A surface crowded with carboxylates asks a binder to satisfy negative charges while also covering the nonpolar groups between them. The site on this target, a DUF695 domain-containing protein from Lysobacter psychrotolerans, posed that problem across a set of strands and an adjoining helical region. Structures and changes in binding were predicted by computer, and neither was measured experimentally.

Target sequence: MVDATMASNLNWTSASHEGDDGISTVRLRQLDASFNFRALPERLNLLWNGADTDAGRDAMARFEQRVLARLANDEDTALVLVFVEPDHGEFVFHSRSTTAFLAMLESLEQESAPYPIEIDHESDPDGQFYRDYAAELRG

Starting nanobody (VHH): QVQLQESGGGLVQPGGSLRLSCAASGDISKLFKVGWYRQSPGKQRELVATIDRYGSTYHVYSVKGRFTISRENAKNAWYLQMNSLKPEDTGVYYCHASFLPLSDSWGQGTQVTVSS

Backbone model:
């Protein structure tokens, strides 16, 4: 059995901020210098609605675990940032295409309730969204 | 310190429209994302819509197709256009700004009441 928690700690830089409504966190995936954003030019921002209850946060954690397992052998999609806010989460992916991303998402194990997600996409071939956060977090 | 000021709230009939405005003052060089949140009596503040510095937008399902977040191309101003308003949209609406790497600011809120 792979210990995903230990692998995640080795591959991520994180920061936290306590705001008026609770704690916000960001986890930045540490990408090596060979990572090629232009090969994965589509940015997918997946918002998880419902992180304000224990059940919702547990479901979000299970979703993340399935995503990480699925992407371990995937060269078409990478997860690069995760935000956890008091009431929602956000997963930021880069993918070769929206089609490849949706195929990855459809391959995930289903639960009894549909995932409470909404997805937006944008062309970001330079990885600028990720690089803005990397510049501030990796100092 | 960045300060946010909302305006445009009010009382409106069901089916009506309102446009909320958020103006930022101060140093916005690290501003990354602006969002609108709302709070109904007895509930936690909840996300309604966001727009990031690269123009990517998100709207929660309950407002999708009725509300549109946008920003003024030349300015430190953001808007929430709210159409086809329903009584369940009633609440205090807050502008929220996120700054790199992780700090934030909130406005004071503006009341929206949708009632016959």
């Amino acid at each position: 059995m792979v210990d995903a928690t230990m692998a995640s700690n080795l591959n991520w830089t994180s920061a936290s901020h306590e705001g008026d409504d609770g704690i916000s966190t960001v986890r930045l995936r540490q990408l090596d210098a060979s990572f090629n954003f232009r090969a994965l030019p589509e940015r997918l921002n997946l918002l998880w609605n419902g992180a304000d209850t224990d059940a919702g946060r547990d479901a979000m954690a299970r979703f993340e675990q399935r995503v990480l397992a699925r992407l371990a052998n995937d060269e078409d999609t990478a997860l690069v940032l995760v935000f956890v806010e008091p009431d929602h989460g956000e997963f930021v992916f880069h993918s070769r295409s929206t089609t490849a991303f949706l195929a990855m998402l459809e391959s995930l194990e289903q639960e009894s309730a549909p995932y409470p997600i909404e997805i937006d996409h944008e062309s970001d071939p330079d990885g600028q969204f990720y690089r803005d956060y990397a510049a501030e977090l990796r100092g | 310190q960045v300060q946010l000021q909302e305006s445009g709230g009010g009382l409106v009939q069901p089916g009506g429209s309102l446009r909320l405005s958020c103006a930022a003052s101060g140093d916005i060089s690290k501003l990354f994302k602006v969002g609108w949140y709302r709070q109904s009596p007895g509930k936690q503040r909840e996300l309604v819509a966001t727009i990031d510095r690269y123009g990517s937008t998100y709207h929660v399902y309950s407002v999708k197709g009725r509300f549109t977040i946008s920003r003024e191309n030349a300015k430190n101003a953001w808007y929430l256009q709210m159409n086809s308003l329903k009584p369940e949209d009633t609440g205090v609406y807050y502008c929220h700004a996120s700054f790199l790497p992780l700090s934030d600011s909130w406005g004071q809120g503006t009341q929206v009441t949708v009632s016959s």

Numbering is sequential along each chain and follows no antibody scheme. Residues belong to the nanobody unless identified as the target's. Each design was built from and compared with the parent sequence, meaning the best one found up to that point.

F32→L/D52→H ranked far worse than the starting sequence. F32 in CDR1 had rested against target F129, D132 and Y133, while D52 in CDR2 formed a salt bridge with target R43. Leucine offers less surface and histidine lacks the negative charge, so either mutation could have been responsible. The variant could not be placed reliably on the target.

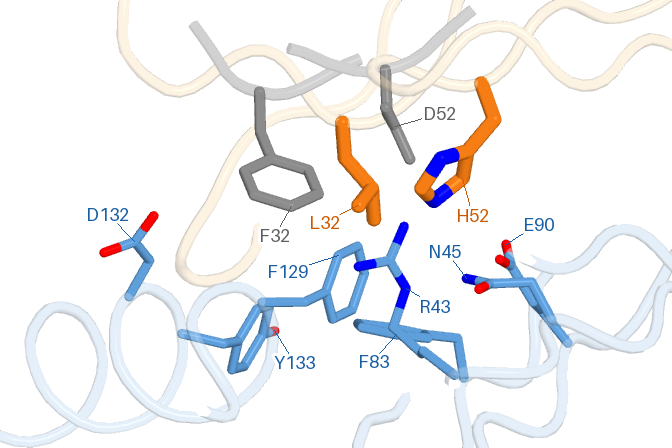
F32→L/D52→H near target R43, F129, D132 and Y133, with old side chains in gray, new ones in orange and target residues in blue. Here and below, any dashes link polar atoms that lie close in one sampled model; the text counts only contacts that most of the models share.

Y54→W/T57→A, both in CDR2, was strongly disfavored by the calculation. Y54 had lain against target Q128 and F129 and hydrogen-bonded to target D132, and the backbone of T57 had bonded to target D120. No dependable arrangement emerged. Alanine retains the backbone groups whereas tryptophan replaces the phenol with a larger ring, which made position 54 the likelier cause without isolating it.

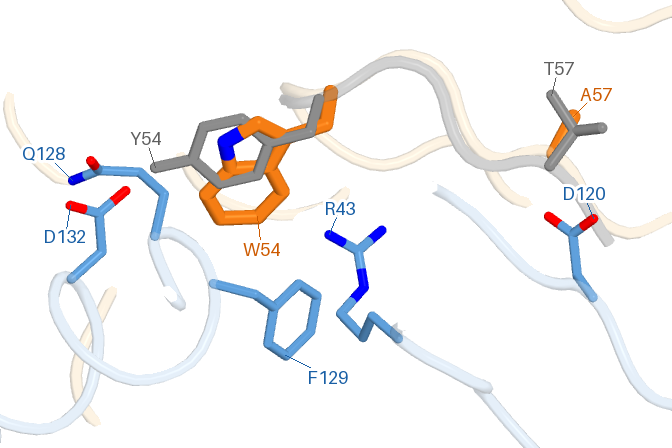
Y54→W/T57→A beside target D120, Q128, F129 and D132.

Y54→I/Y58→A came out far behind in the prediction. Besides removing the phenol at 54, this design truncated another CDR2 tyrosine, which had covered target L47 and E118 on the strands. Packing may have suffered on both helix and strands, although the modelled complex was too uncertain to show it.

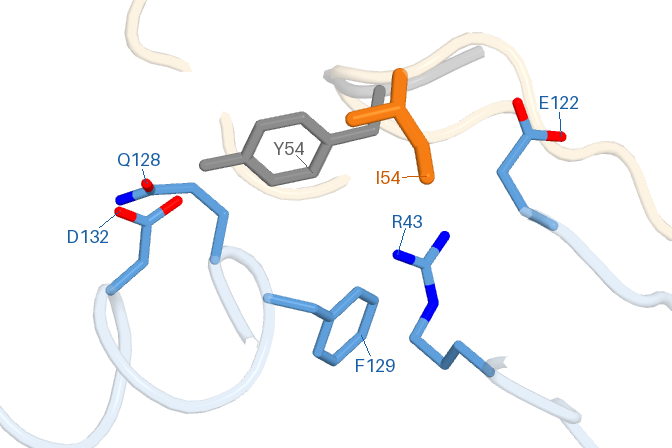
Y54→I, overlaid on the parent's pose, near target Q128, F129 and D132.

Y58→S/S103→G also underperformed by a wide margin in silico, leaving no trustworthy geometry. Serine is too small to replace the ring against target L47 and E118. S103 in CDR3 had only grazed target H17, but glycine could have loosened that loop, so neither mutation could be blamed alone.

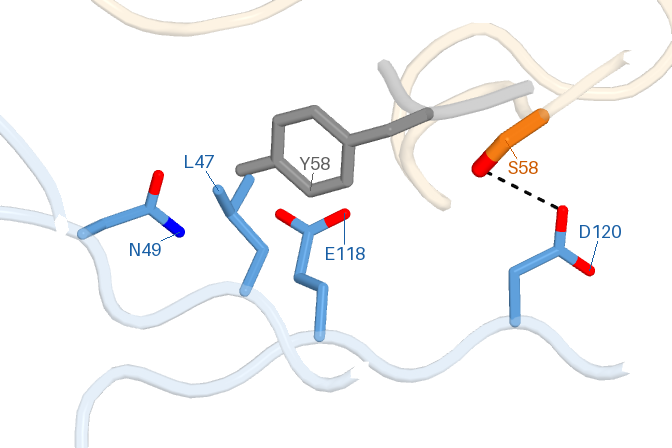
Y58→S with target L47, N49, E118 and D120.

K33→R/L100→F ranked much worse. R33 in CDR1 kept the salt bridge to target E90, and F100 in CDR3 met target D132, Y133 and E136 as leucine had. The P101 backbone gained a hydrogen bond to target Y133. However, target D132 lost its packing with F32 and its salt bridge with R53, and S56 lost its hydrogen bond to target D120. The larger side chains may have been accommodated at their neighbors' expense.

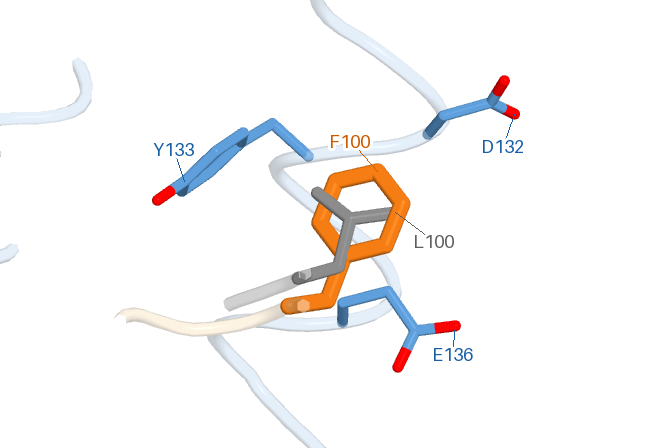
L100→F against target D132, Y133 and E136.

K30→Q/S56→V was expected to hurt considerably. K30 in CDR1 had lain along target E136 and paired with its charge, while S56 in CDR2 hydrogen-bonded to target D120. The mutations removed a positive charge and a hydroxyl, both suited to carboxylates. This offered a plausible explanation, though the new contacts could not be established.

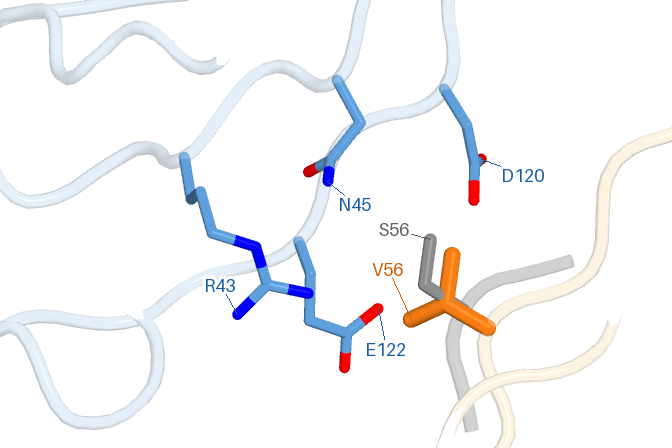
S56→V among target R43, N45, D120 and E122.

D104→I, in CDR3, was disfavored by the calculation. The aspartate had hydrogen-bonded to target H17, whereas isoleucine merely brushed target H17 and S24. A polar interaction was apparently given up for little packing in return.

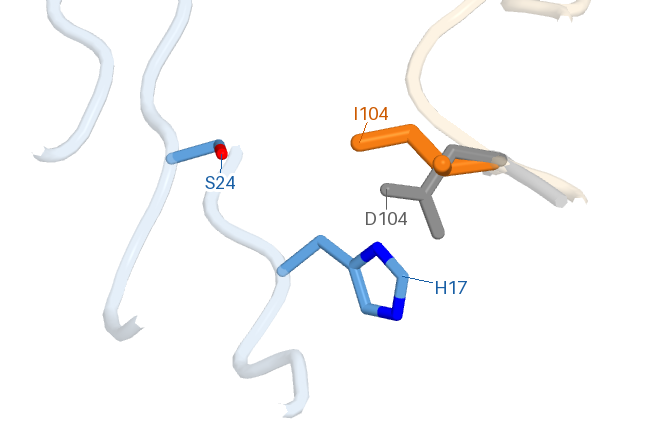
D104→I next to target H17 and S24.

F32→M outperformed the starting sequence in silico and became the parent sequence. Methionine preserved the packing on target F129 and Y133 but dropped the contact with target D132. Its flexible, polarizable thioether may have fitted those aromatic rings more comfortably, although the contacts alone did not explain the gain.

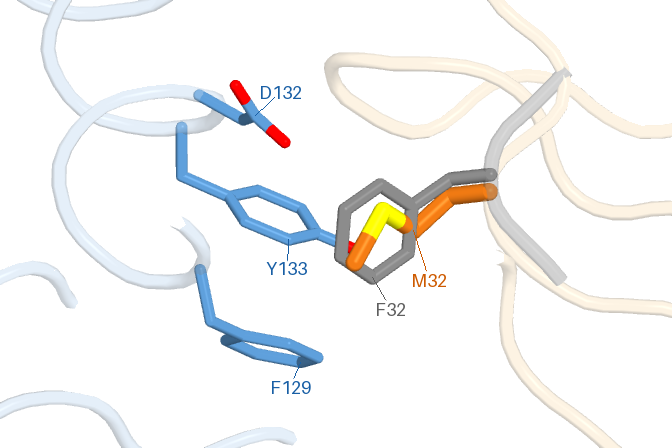
F32→M facing target F129, D132 and Y133.

Y54→F ranked far below the new parent sequence, and its position on the target was left uncertain. The mutation kept the ring that had packed against target Q128 and F129 and deleted only the hydroxyl. This suggested that the hydrogen bond to target D132 was an important part of what tyrosine supplied.

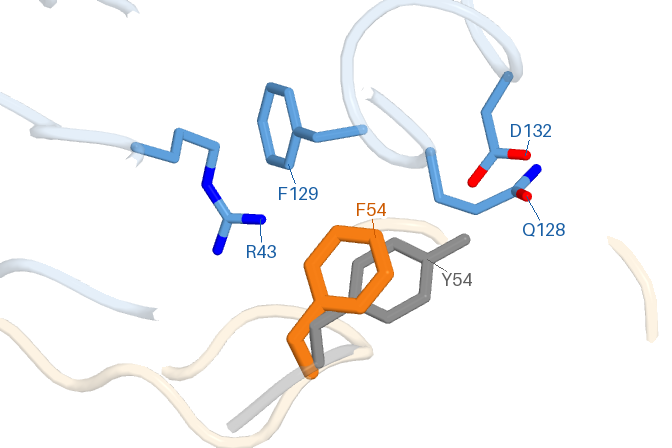
Y54→F, superimposed on the parent's pose, with target Q128, F129 and D132.

Y54→S/P101→T was heavily disfavored and yielded no credible complex. Serine has a hydroxyl, but lacks the reach and ring surface that tyrosine presented to the target helix. Threonine meanwhile replaced a CDR3 proline that had sat against target E136 and L137 and probably stiffened the loop. Both losses may have counted.

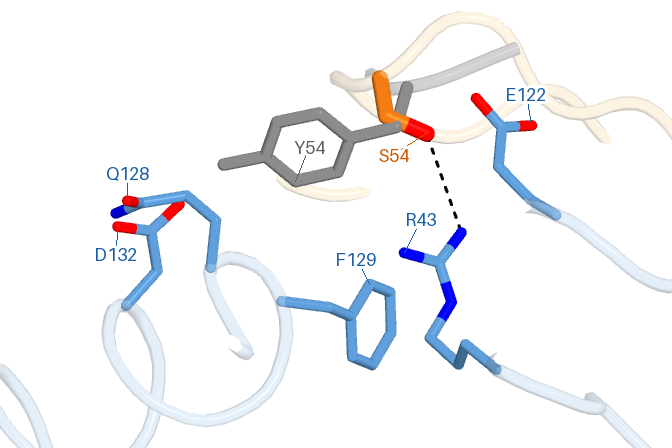
Y54→S near target R43, Q128, F129 and D132.

K30→N/Y54→I fell well behind in the prediction. Asparagine cannot reproduce the salt bridge to target E136, nor isoleucine the side-chain hydrogen bond to target D132. Without a reliable structure, weaker pairing with the acidic helix remained an inference.

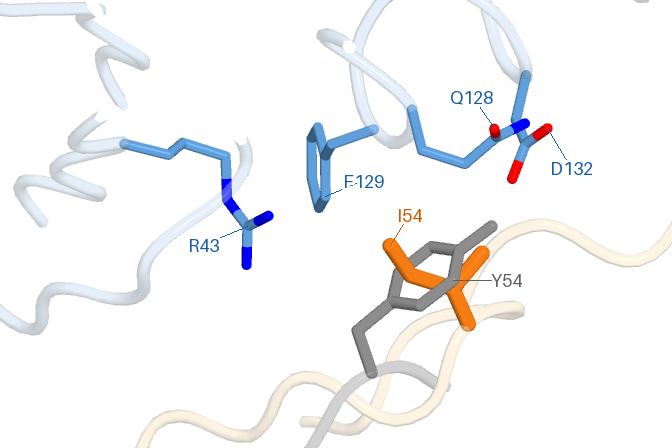
Y54→I alongside target R43, Q128, F129 and D132.

P101→L/L102→F underperformed severely in silico. These CDR3 neighbors had spanned the site, with P101 on target E136 and L137, and L102 nestled among target strand residues A15, S16, H17, S24, T25 and V26. Enlarging both may have overfilled the space or reshaped the loop, but the prediction settled on no clear placement.

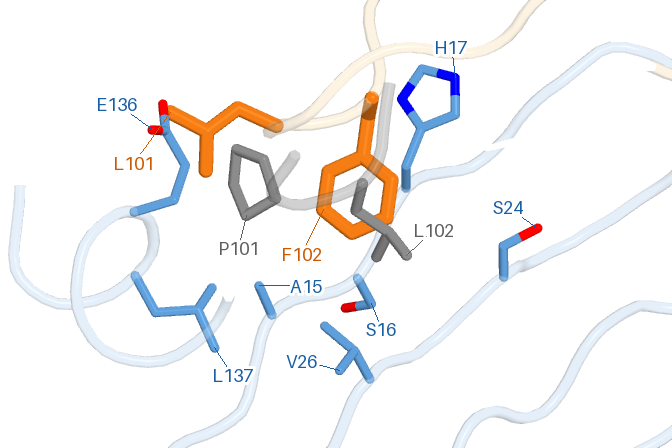
P101→L/L102→F with target A15, S16, H17, S24, V26, E136 and L137.

K30→R ranked about level with the parent sequence and was not retained. Arginine maintained the salt bridge to target E136 without lysine's packing on that residue, suggesting that charge mattered more here than exact shape.

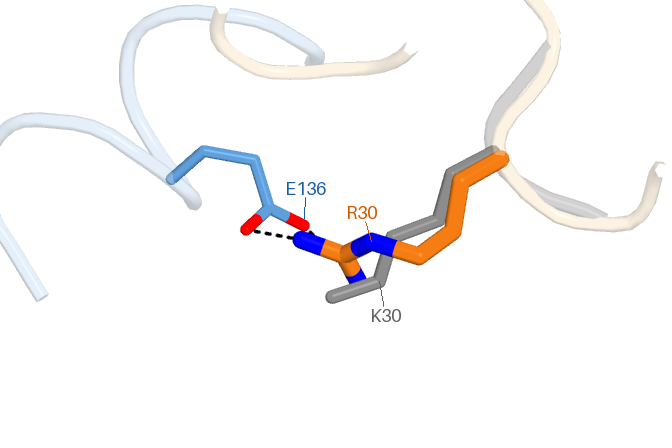
K30→R opposite target E136.

T57→I left the ranking essentially unchanged and was likewise set aside. The hydrogen bond to target D120 persisted, as was reasonable for an interaction made by the backbone of residue 57.

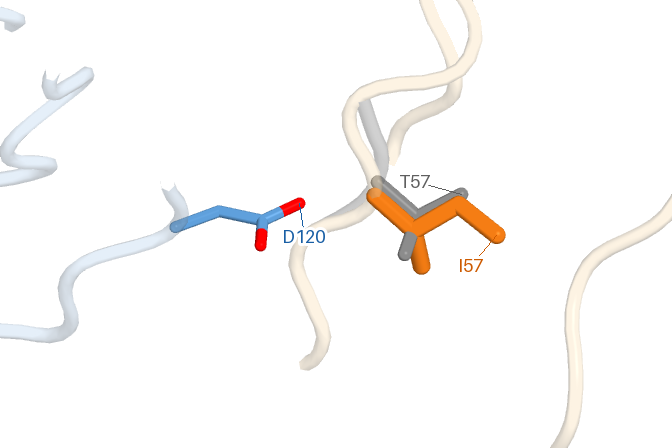
T57→I beside target D120.

S56→G/T57→A came out ahead in the prediction, and both mutations joined M32 in the parent sequence. Glycine gave up serine's hydrogen bond to target D120 and only skimmed target D120 and E122, while A57 kept its backbone bond. Elsewhere, M32 gained contact with target D132, and K33 and D52 with target F129. Smaller residues in CDR2 may have let the nanobody settle closer to the helix, though the separate contributions were unresolved. The presence of A57 here also strengthened the suspicion against tryptophan in Y54→W/T57→A.

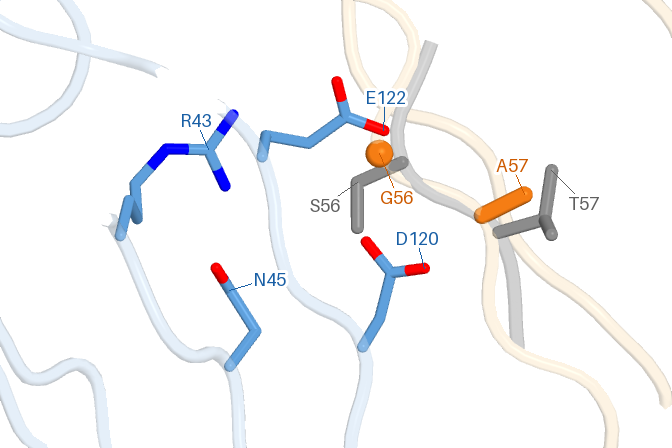
S56→G/T57→A near target R43, N45, D120 and E122.

D52→E/S103→P was expected to hurt substantially. D52 had been paired with target R43 and resting on target F129, and glutamate's extra methylene could have misplaced the same charge. Proline could equally have distorted CDR3 where S103 lightly touched target H17. The structure was too doubtful to distinguish these explanations.

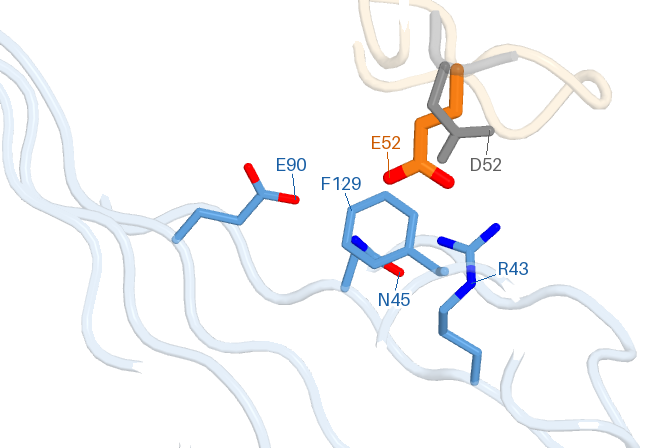
D52→E, laid onto the parent's pose, among target R43, N45, E90 and F129.

I28→T/Y58→I ranked better and was carried forward. Position 28 in CDR1 made no persistent target contact before or after. In this parent sequence Y58 had packed only on target D120, whereas I58 reached target N45, L47, E118 and D120. A compact, branched hydrophobic side chain plausibly fitted the strands better than tyrosine while supplying bulk that alanine and serine lacked. An indirect contribution from T28 could not be excluded.

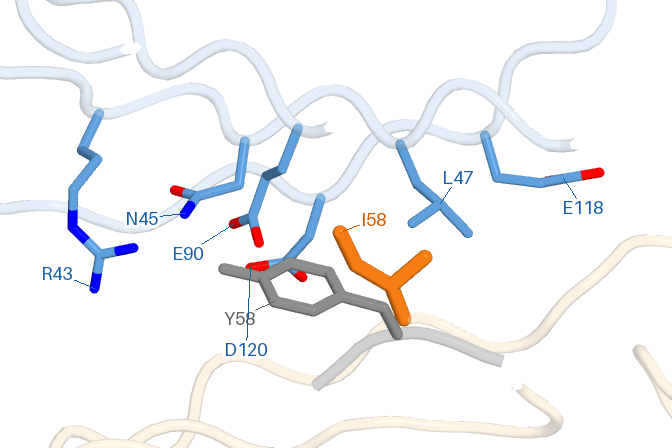
Y58→I over target N45, L47, E118 and D120.

K33→Y/Y54→T was sharply disfavored by the calculation, with no convincing placement. K33 had formed a salt bridge with target E90 and leaned on target F129. Y54 had covered target Q128, F129 and D132 and hydrogen-bonded to that aspartate. Losing the charge, the phenol or both probably undermined this region.

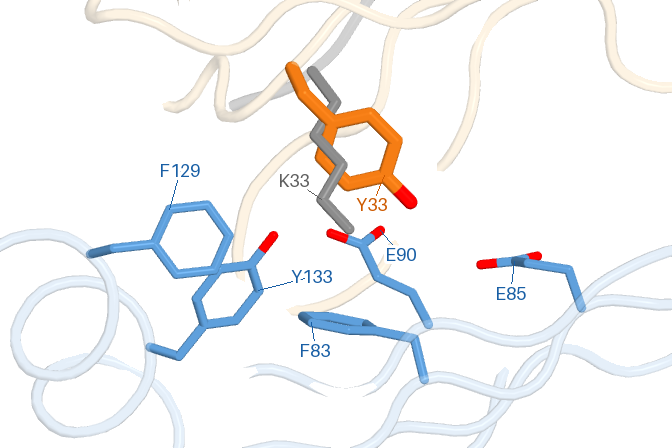
K33→Y, overlaid on the parent's pose, near target F83, E90, F129 and Y133.

The best design overall carried I28→T/F32→M/S56→G/T57→A/Y58→I. It ranked far better than the starting nanobody, and its interface was predicted with confidence.

Final sequence: QVQLQESGGGLVQPGGSLRLSCAASGDTSKLMKVGWYRQSPGKQRELVATIDRYGGAIHVYSVKGRFTISRENAKNAWYLQMNSLKPEDTGVYYCHASFLPLSDSWGQGTQVTVSS

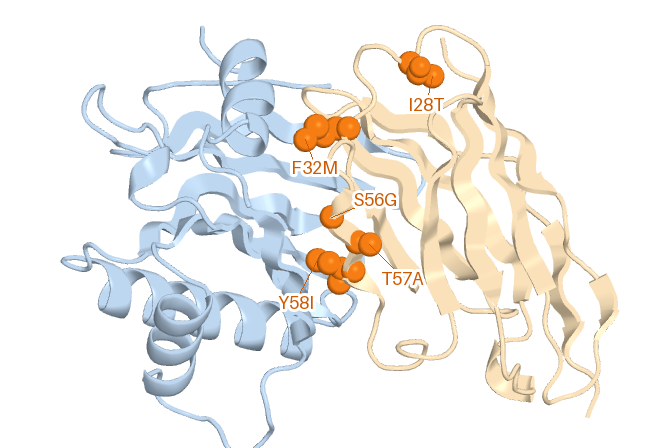
The final complex, with the target in pale blue, the nanobody in pale orange and side chains that differ from the start as orange spheres.

Taken together, the predictions favored a binder that combined moderate-sized hydrophobic groups with well-placed polar partners. Against the target helix, this meant methionine at 32 and tyrosine at 54, with L100 and P101 retained. Against the strands, it meant L102, a hydrogen-bonding aspartate at 104, small residues at 56 and 57 together, and isoleucine at 58, which was tested only alongside T28. The favored charge pattern placed lysine or arginine at 30 by target E136, K33 by target E90 and D52 by target R43. R53 and framework residues R45 and K64 paired with target D132, D21 and E118, respectively, but were never varied, nor were the contacting framework residues L47 and W106.

The clearest changes to avoid were removing the Y54 hydroxyl and replacing D104 with a hydrophobic residue such as isoleucine. Paired mutations also argued, less specifically, against enlarging residues 100 to 102, neutralizing K30, altering K33, D52 or S103, and cutting position 58 down to a very small side chain.